The target is the sigma subunit of an AP complex from the fungus Wallemia; AP complexes help load cargo into transport vesicles. The sequence used may be only one domain of the protein.

Target sequence: MIESILIFNQQGKPRIIKNYDDKINKSELIKESYNLIKDRKDVCNFINQGQYTLVYRNYATLYFCLLINQQESLLASLDLIHVLVESLDKLFESVCELDLIFNFDKVHLLIDQFVQGGLVIETNVNQIVSSCEFSSSFVYIY

The binder is a nanobody, numbered sequentially along its chain rather than by an antibody scheme.

Starting nanobody: QVQLQESGGGLVQPGGSLRLSCAASGTLSDDSSYGWYRQAPGKERELVASILNGGPIKYAESVEGRFTISRDNVKNTLYLQMNSLKPEDTAMYYCRDRLEDSWGQGTQVTVSS

The predicted pose of the binder on its target:
């Protein structure tokens, strides 16, 4: 099971949190995950934390993280991070931090096409992206 | 966990104005984007406006120029100033801490003769 999906910037500011286990304290998870990752070399990696494993990748100045339980494959989880990154990259044509901030609901919709209730429901990048077809028109002010 | 409470809704004539408030029980997060959403009867909840501390604001095109979102970090309160109200603005309005996924209970806005 995927317990949480987390995206941080390099200063530890969270941008996306999907929590599938209501027993997890979001604020504590964010702090703990950032502290474990911030001083590590930026390669796709994992860190065991008791009953959970934190699996992460640095991309486009962001940390992309999955918190998984012991029933989930580490190797499959690394592949899932690649699916998430590639899907966002396709949706935003080279995703950056500002895309996550401005398009928060669309990013959550994309994640919902990928994972529901901690279960992977789709891994085809083109299908994930095409299923994010709803949108309202918006005006952005920096 | 911070609680959100909306107020300021009511009945108003077309062309009128309302100011919605969303009081937080604690400090507004510097890291979160806060949003106003609305839900008309039989429709899905939709984003109206969102604001990140110190920066980016986003409006639905249907309300741009008429609505203004703001946040007061001293009072820990979000506002939605709604001007030139139209019947299609009739909805339950909710504030949301988007990062924590917390919602207020909503305040009704009704625009009607």
């Amino acid at each position: 099971m995927i317990e949480s999906i987390l995206i941080f910037n390099q200063q530890g500011k969270p941008r996306i949190i999907k929590n599938y286990d209501d027993k997890i304290n979001k604020s504590e998870l964010i702090k703990e995950s950032y502290n474990l990752i911030k001083d590590r070399k930026d390669v796709c990696n994992f860190i065991n934390q008791g009953q959970y494993t934190l699996v992460y990748r640095n991309y486009a100045t962001l940390y992309f993280c999955l918190l998984i339980n012991q029933q989930e494959s580490l190797l499959a989880s690394l592949d899932l991070i690649h699916v998430l990154v590639e899907s966002l990259d396709k949706l935003f044509e080279s995703v950056c931090e500002l895309d996550l901030i401005f398009n928060f609901d669309k990013v959550h919709l994309l994640i919902d096409q990928f994972v529901q209730g901690g279960l992977v429901i789709e891994t085809n990048v083109n299908q994930i992206v095409s299923s994010c077809e709803f949108s309202s028109s918006f005006v952005y002010i920096y | 966990q911070v609680q959100l409470q909306e107020s300021g809704g009511g009945l108003v004539q077309p062309g009128g104005s309302l100011r919605l408030s969303c009081a937080a029980s604690g400090t507004l997060s510097d890291d979160s984007s806060y949003g106003w959403y609305r839900q008309a009867p039989g429709k899905e909840r939709e984003l109206v406006a969102s604001i990140l501390n110190g920066g980016p604001i986003k409006y639905a095109e249907s309300v741009e120029g008429r609505f203004t979102i703001s946040r007061d970090n001293v009072k820990n309160t979000l506002y939605l100033q709604m001007n030139s109200l139209k019947p299609e603005d009739t909805a339950m309005y909710y504030c949301r801490d988007r990062l924590e996924d917390s919602w207020g209970q909503g305040t009704q806005v009704t625009v009607s003769s």

Nobody made or tested any protein described here: the structures are models, and every effect on binding is a prediction.

In the starting model, the nanobody lay against a strand of the target running from S137 to I141 and the helical residues beside it. The binder's I57, Y59 and E61 paired backbone to backbone with the target's I141, V139 and S137, so this stretch of the nanobody ran along the target strand like an added strand. Around it, the binder's L47, A60 and E64 packed on the strand, while L52 and P56 touched the target's I101 and F102. The third loop, CDR3, reached a more mixed surface: R96 and R98 both formed salt bridges with the target's D105, L99 sat on P14 and I17, and the backbone of E100 hydrogen-bonded to K26. From CDR1, D31 faced the target's K13.

Each mutant below was compared with the parent, meaning the best-ranked design up to that point.

## Mutant 1: R98I

The first change was in CDR3. In the parent, R98 packed on the target's F104 and formed a salt bridge with D105. Isoleucine kept some greasy bulk but gave up the charge and all hydrogen-bonding ability.

R98I ranked worse than the parent, which stayed in place. The model did not settle on a clear position for I98, so its contacts can't be read. A likely reason is that a purely apolar side chain had nothing to offer the acidic D105.

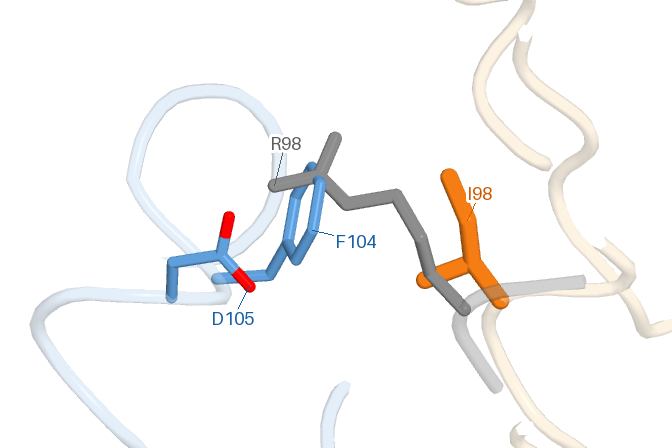
R98I in close-up, with the old side chain in gray, the new one in orange and the target's F104 and D105 in blue. In every panel, a dashed line is a polar contact in that particular model; the description keeps to bonds found in a majority of the models.

## Mutant 2: L99W

Next door in CDR3, L99 packed on the target's P14 and I17, an apolar patch. The change to tryptophan kept the side chain largely apolar but made it much bigger.

This mutant was predicted to be harmful, and the parent was kept. W99 had no reliable placement in the model. Its size may have been the problem, if the space that held leucine could not take a double ring.

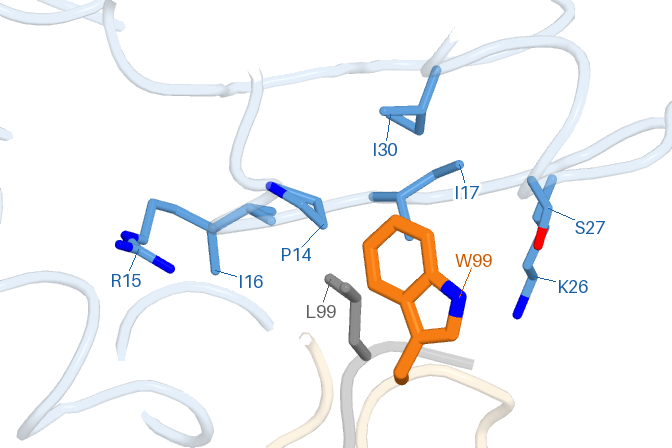
L99W beside the target's P14, R15, I16, I17, K26, S27 and I30.

## Mutant 3: D31N

In CDR1, D31 packed on the target's K13 and P14 and made a salt bridge with K13. Asparagine is almost the same size as aspartate but carries no charge.

Predicted binding got worse with D31N, so it was not carried forward. The position of N31 was uncertain. The plainest inference is that losing the negative charge opposite a lysine cost some attraction.

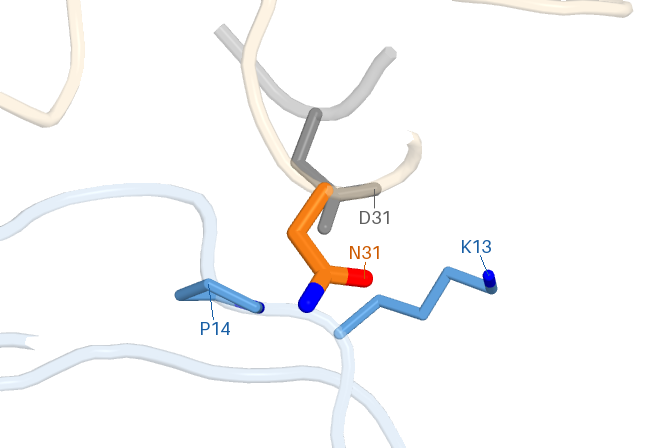
D31N facing the target's K13 and P14.

## Mutant 4: K58L

K58, in CDR2, packed on the target's F102, F138 and Y140, and its side chain hydrogen-bonded to the backbone of F102. Leucine could keep the packing but not the hydrogen bond.

The change was predicted to be helpful, and K58L became the parent. L58 still packed on F138 and Y140, though the contacts with F102 were gone. Among aromatic neighbors, an uncharged, greasy side chain probably suited the site better than a lysine, whose charge is costly to strip of water.

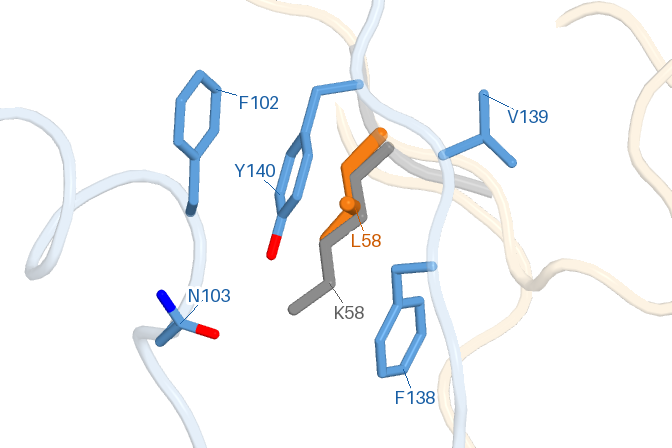
K58L against the target's F102, N103, F138, V139 and Y140.

## Mutant 5: R98E

Back at R98, which in the new parent still packed on the target's F104 and bridged to D105, the change to glutamate reversed the charge.

R98E ranked worse, and the parent stayed. E98 made only marginal contact with I101 and F104, and the binder's nearby Y37 no longer packed on D105. Two negative charges facing each other would be expected to repel, which fits this loosening.

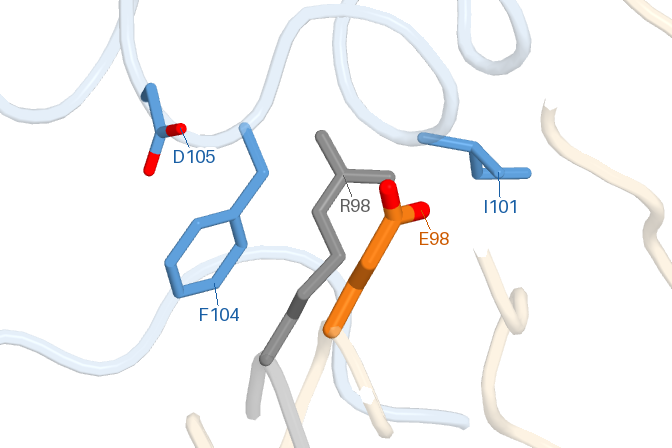
R98E near the target's I101, F104 and D105.

## Mutant 6: Y59F

Y59 in CDR2 paired through its backbone with the target's V139, and its ring packed on I141. Phenylalanine keeps the ring and drops only the hydroxyl.

The swap looked harmless: the mutant ranked about level with the parent, which was retained. F59 made the same backbone pairing and the same contact with I141. The hydroxyl apparently did little here.

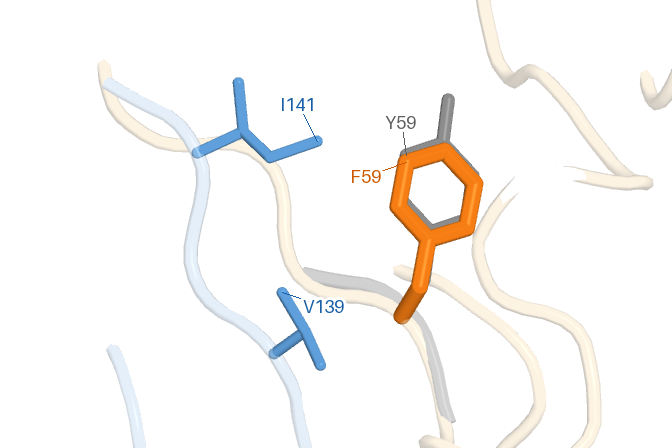
Y59F beside the target's V139 and I141.

## Mutant 7: D31E

D31 came up again, this time with its charge preserved. In the parent it bridged to the target's K13 and packed on P14; glutamate carries the same charge on a longer side chain.

No real difference in rank followed, and the parent was kept. E31 still packed on P14, but the model no longer showed the salt bridge to K13. A negative charge near the lysine may be enough, even without a close, steady pairing.

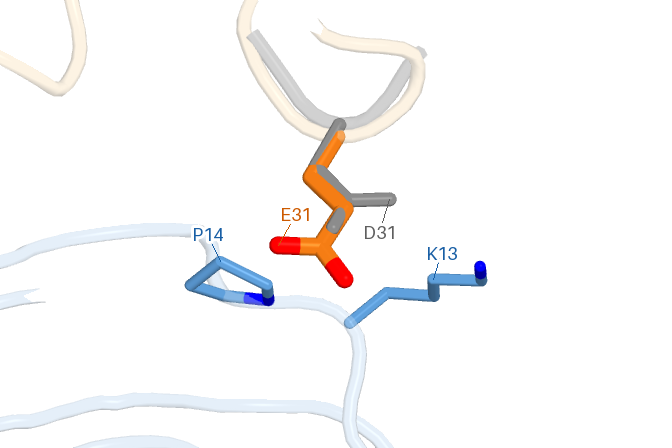
D31E near the target's K13 and P14.

## Mutant 8: L58F

L58, carried in the parent, packed on the target's F138 and Y140. Phenylalanine is also apolar, but larger, flat and more rigid.

The mutant ranked far worse and was dropped. F58 could not be placed with any certainty. Since the greasy character was unchanged, the ring's size and shape are the likelier cause.

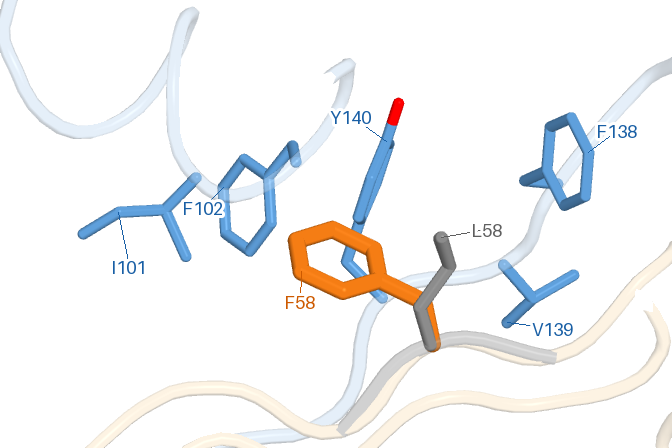
L58F laid onto the parent's pose, with the target's I101, F102, F138, V139 and Y140.

## Mutant 9: G55F

G55, in the CDR2 loop, has no side chain and made no lasting contact with the target. Phenylalanine put a large apolar ring there.

G55F was predicted to improve binding and became the parent. F55 packed on the target's R15, L98 and I101. Small shifts came with it: the binder's E61 now also packed on V139, and D31 exchanged its packing on P14 for packing on K13. The gain probably came from covering apolar surface that glycine had left open.

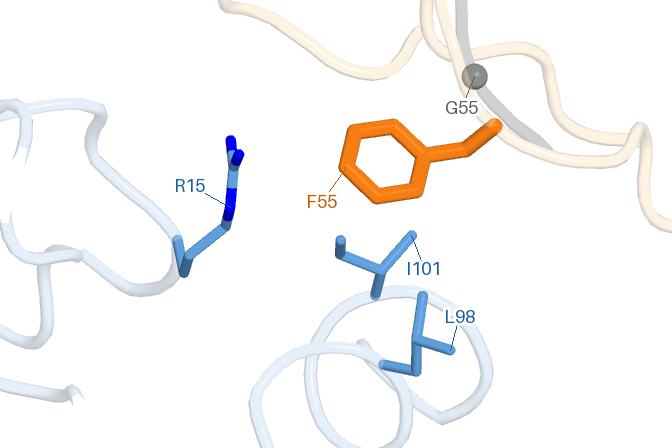
G55F over the target's R15, L98 and I101.

## Mutant 10: L58Y with R98H

Two changes were made together. L58 packed on the target's F138 and Y140, while R98 packed on F104 and bridged to D105. Tyrosine brought a ring with a hydroxyl to position 58; histidine brought a smaller polar ring to position 98.

The pair ranked worse, and the parent stood. The whole binding pose shifted. Y58 packed on F102 instead of F138 and Y140, and H98 kept F104 but lost the salt bridge. The binder's L47 also came away from F138, and P56 from Y142. This mutant alone cannot say which change did the damage.

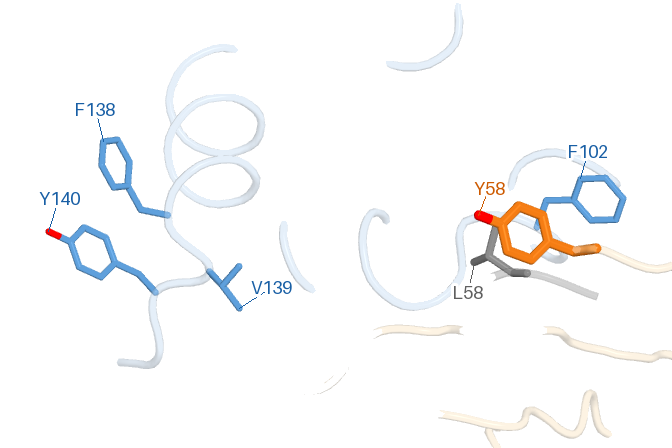
L58Y from the double mutant, with the target's F102, F138, V139 and Y140.

## Mutant 11: Y59W with R98Y

Another pair followed. Y59 held its backbone pairing with the target's V139 and packed on I141; R98 had its usual contacts with F104 and D105. Both residues were replaced by bulky aromatics.

Together they were predicted to be strongly harmful, and neither was kept. W59 lost all steady contact with the target, including the backbone pairing. Y98 packed on I101, F102 and F104, yet the pose moved and the binder's Y37 let go of D105. Extra aromatic contact in CDR3 did not make up for the disruption, whose source can't be assigned to one change.

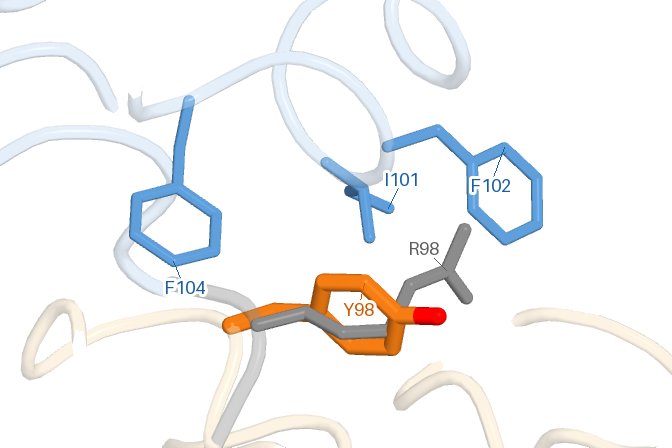
R98Y from the double mutant, with the old binder laid onto the new pose and the target's I101, F102 and F104 drawn.

## Mutant 12: P56L with L99Q

P56 in CDR2 packed on the target's F102 and Y142, and L99 in CDR3 on P14 and I17. Leucine replaced the rigid proline with a flexible apolar side chain, and glutamine put a polar group on an apolar patch.

The double mutant fell far behind the parent, which was kept. Neither new side chain had a dependable position, so the contacts don't explain the drop. A polar group at position 99 is one plausible contributor, but the two changes were not separated.

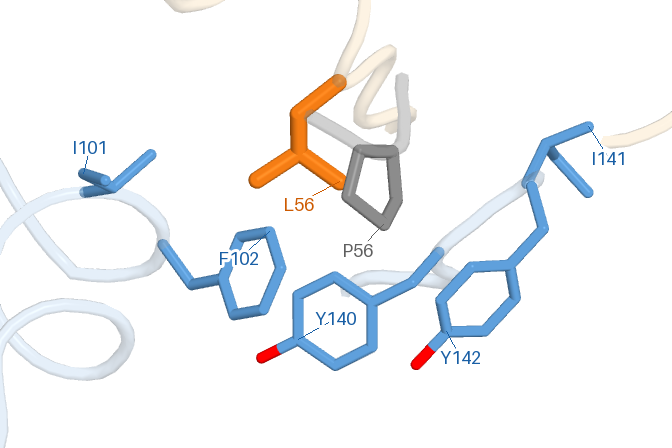
P56L from the double mutant, laid onto the parent's pose, with the target's I101, F102, Y140, I141 and Y142.

## Mutant 13: L58I

L58, still packed on the target's F138 and Y140, was changed to isoleucine, an apolar side chain of the same size but branched closer to the backbone.

This was predicted to be harmless, with a rank about equal to the parent's, and the parent stayed. I58 packed on F138 and Y140 and also touched F102. The site seems to accept either compact aliphatic side chain.

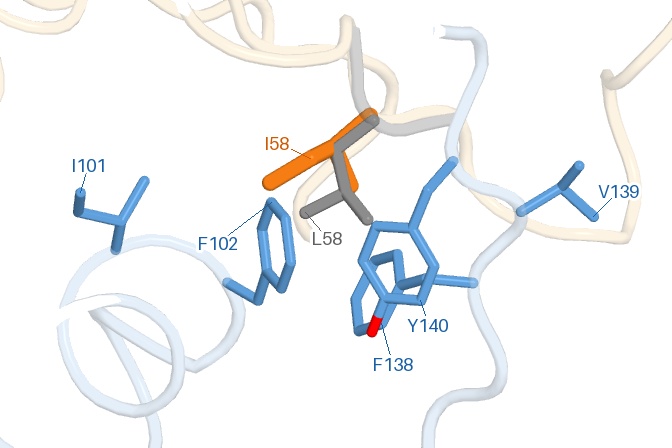
L58I among the target's I101, F102, F138, V139 and Y140.

## Mutant 14: R98H

Here the histidine from the earlier pair was tried alone. R98 again started from packing on the target's F104 and a salt bridge with D105.

The mutant ranked about the same as the parent and was not carried forward. H98 held on to F104 without the salt bridge, so that bridge looks dispensable, perhaps because the binder's R96 also pairs with D105. It also suggests that the earlier pair's loss came from L58Y, or from the two changes in combination.

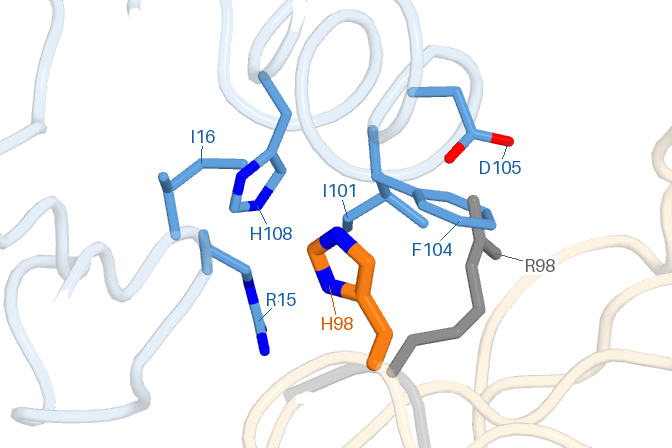
R98H with the target's R15, I16, I101, F104, D105 and H108.

## Mutant 15: L52Y

L52 in CDR2 packed on the target's I101. Tyrosine offered a larger ring and a hydroxyl.

L52Y ranked worse, leaving the parent unchanged. On paper it gained: Y52 kept I101 and added a hydrogen bond to R15, while D31 moved its packing from K13 to P14. These contacts don't explain the loss, a reminder that an extra hydrogen bond is no guarantee of better predicted binding.

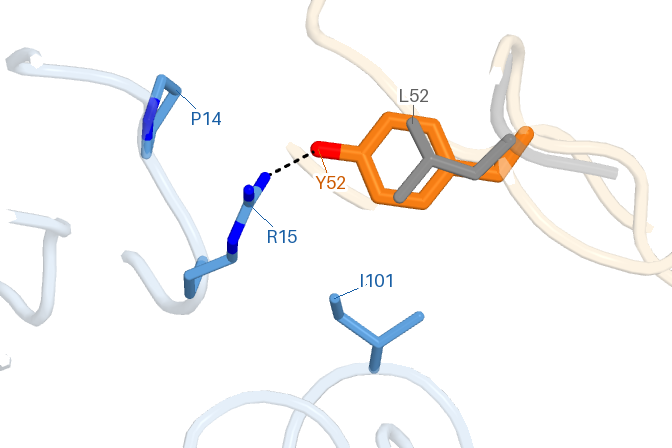
L52Y with the target's P14, R15 and I101.

## Mutant 16: R98Q with E100F

Both changes fell in CDR3. R98 packed on the target's F104 and bridged to D105; E100 contributed only a backbone hydrogen bond to K26. Glutamine is polar but uncharged, and phenylalanine is large and apolar.

The pair was predicted to be helpful and became the parent. Q98 stayed on F104 without the salt bridge. F100 kept the backbone hydrogen bond and now packed on I17 and K26. That added apolar contact is a reasonable source of the gain, though neither change was tested alone.

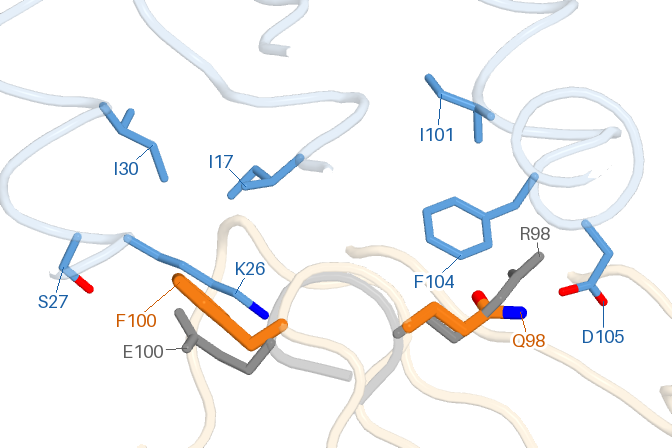
E100F and R98Q with the target's I17, K26, S27, I30, I101, F104 and D105.

## The final design

The best design overall was this last parent, which carries K58L, G55F, R98Q and E100F. It was predicted to be far better than the starting nanobody, and its modelled interface was confident.

Final nanobody: QVQLQESGGGLVQPGGSLRLSCAASGTLSDDSSYGWYRQAPGKERELVASILNGFPILYAESVEGRFTISRDNVKNTLYLQMNSLKPEDTAMYYCRDQLFDSWGQGTQVTVSS

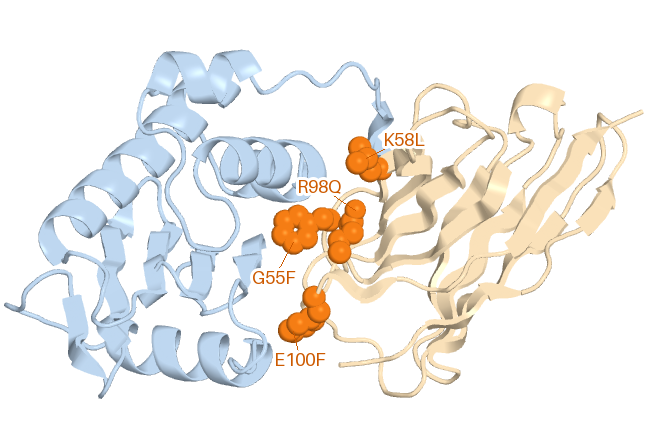
The whole final complex, with the target in pale blue, the binder in pale orange and the side chains that differ from the start as orange spheres.

## What this target wants from a binder

The predictions favor a strand-like CDR2 lying along the target's S137 to I141, with compact apolar side chains facing the aromatic residues around it. At position 58, leucine or isoleucine fits; phenylalanine ranked far worse, and tyrosine did poorly in a pair. Position 55 rewards a large apolar ring over the target's L98 and I101. Position 52 is better left as leucine, and position 59 takes tyrosine or phenylalanine, while tryptophan there is suspect.

In CDR3, leucine at 99 suits the patch around P14 and I17, where tryptophan ranked worse and glutamine failed alongside another change. Position 98 tolerates arginine or histidine, and probably glutamine, but not isoleucine or glutamate. Phenylalanine at 100 looks promising against I17 and K26, with its share of the gain unproven. At position 31, an acid near K13 is preferred to a neutral asparagine. R96, never varied, still pairs with D105 and seems worth keeping.

Above all, avoid acids facing D105 and oversized rings where leucine already fits.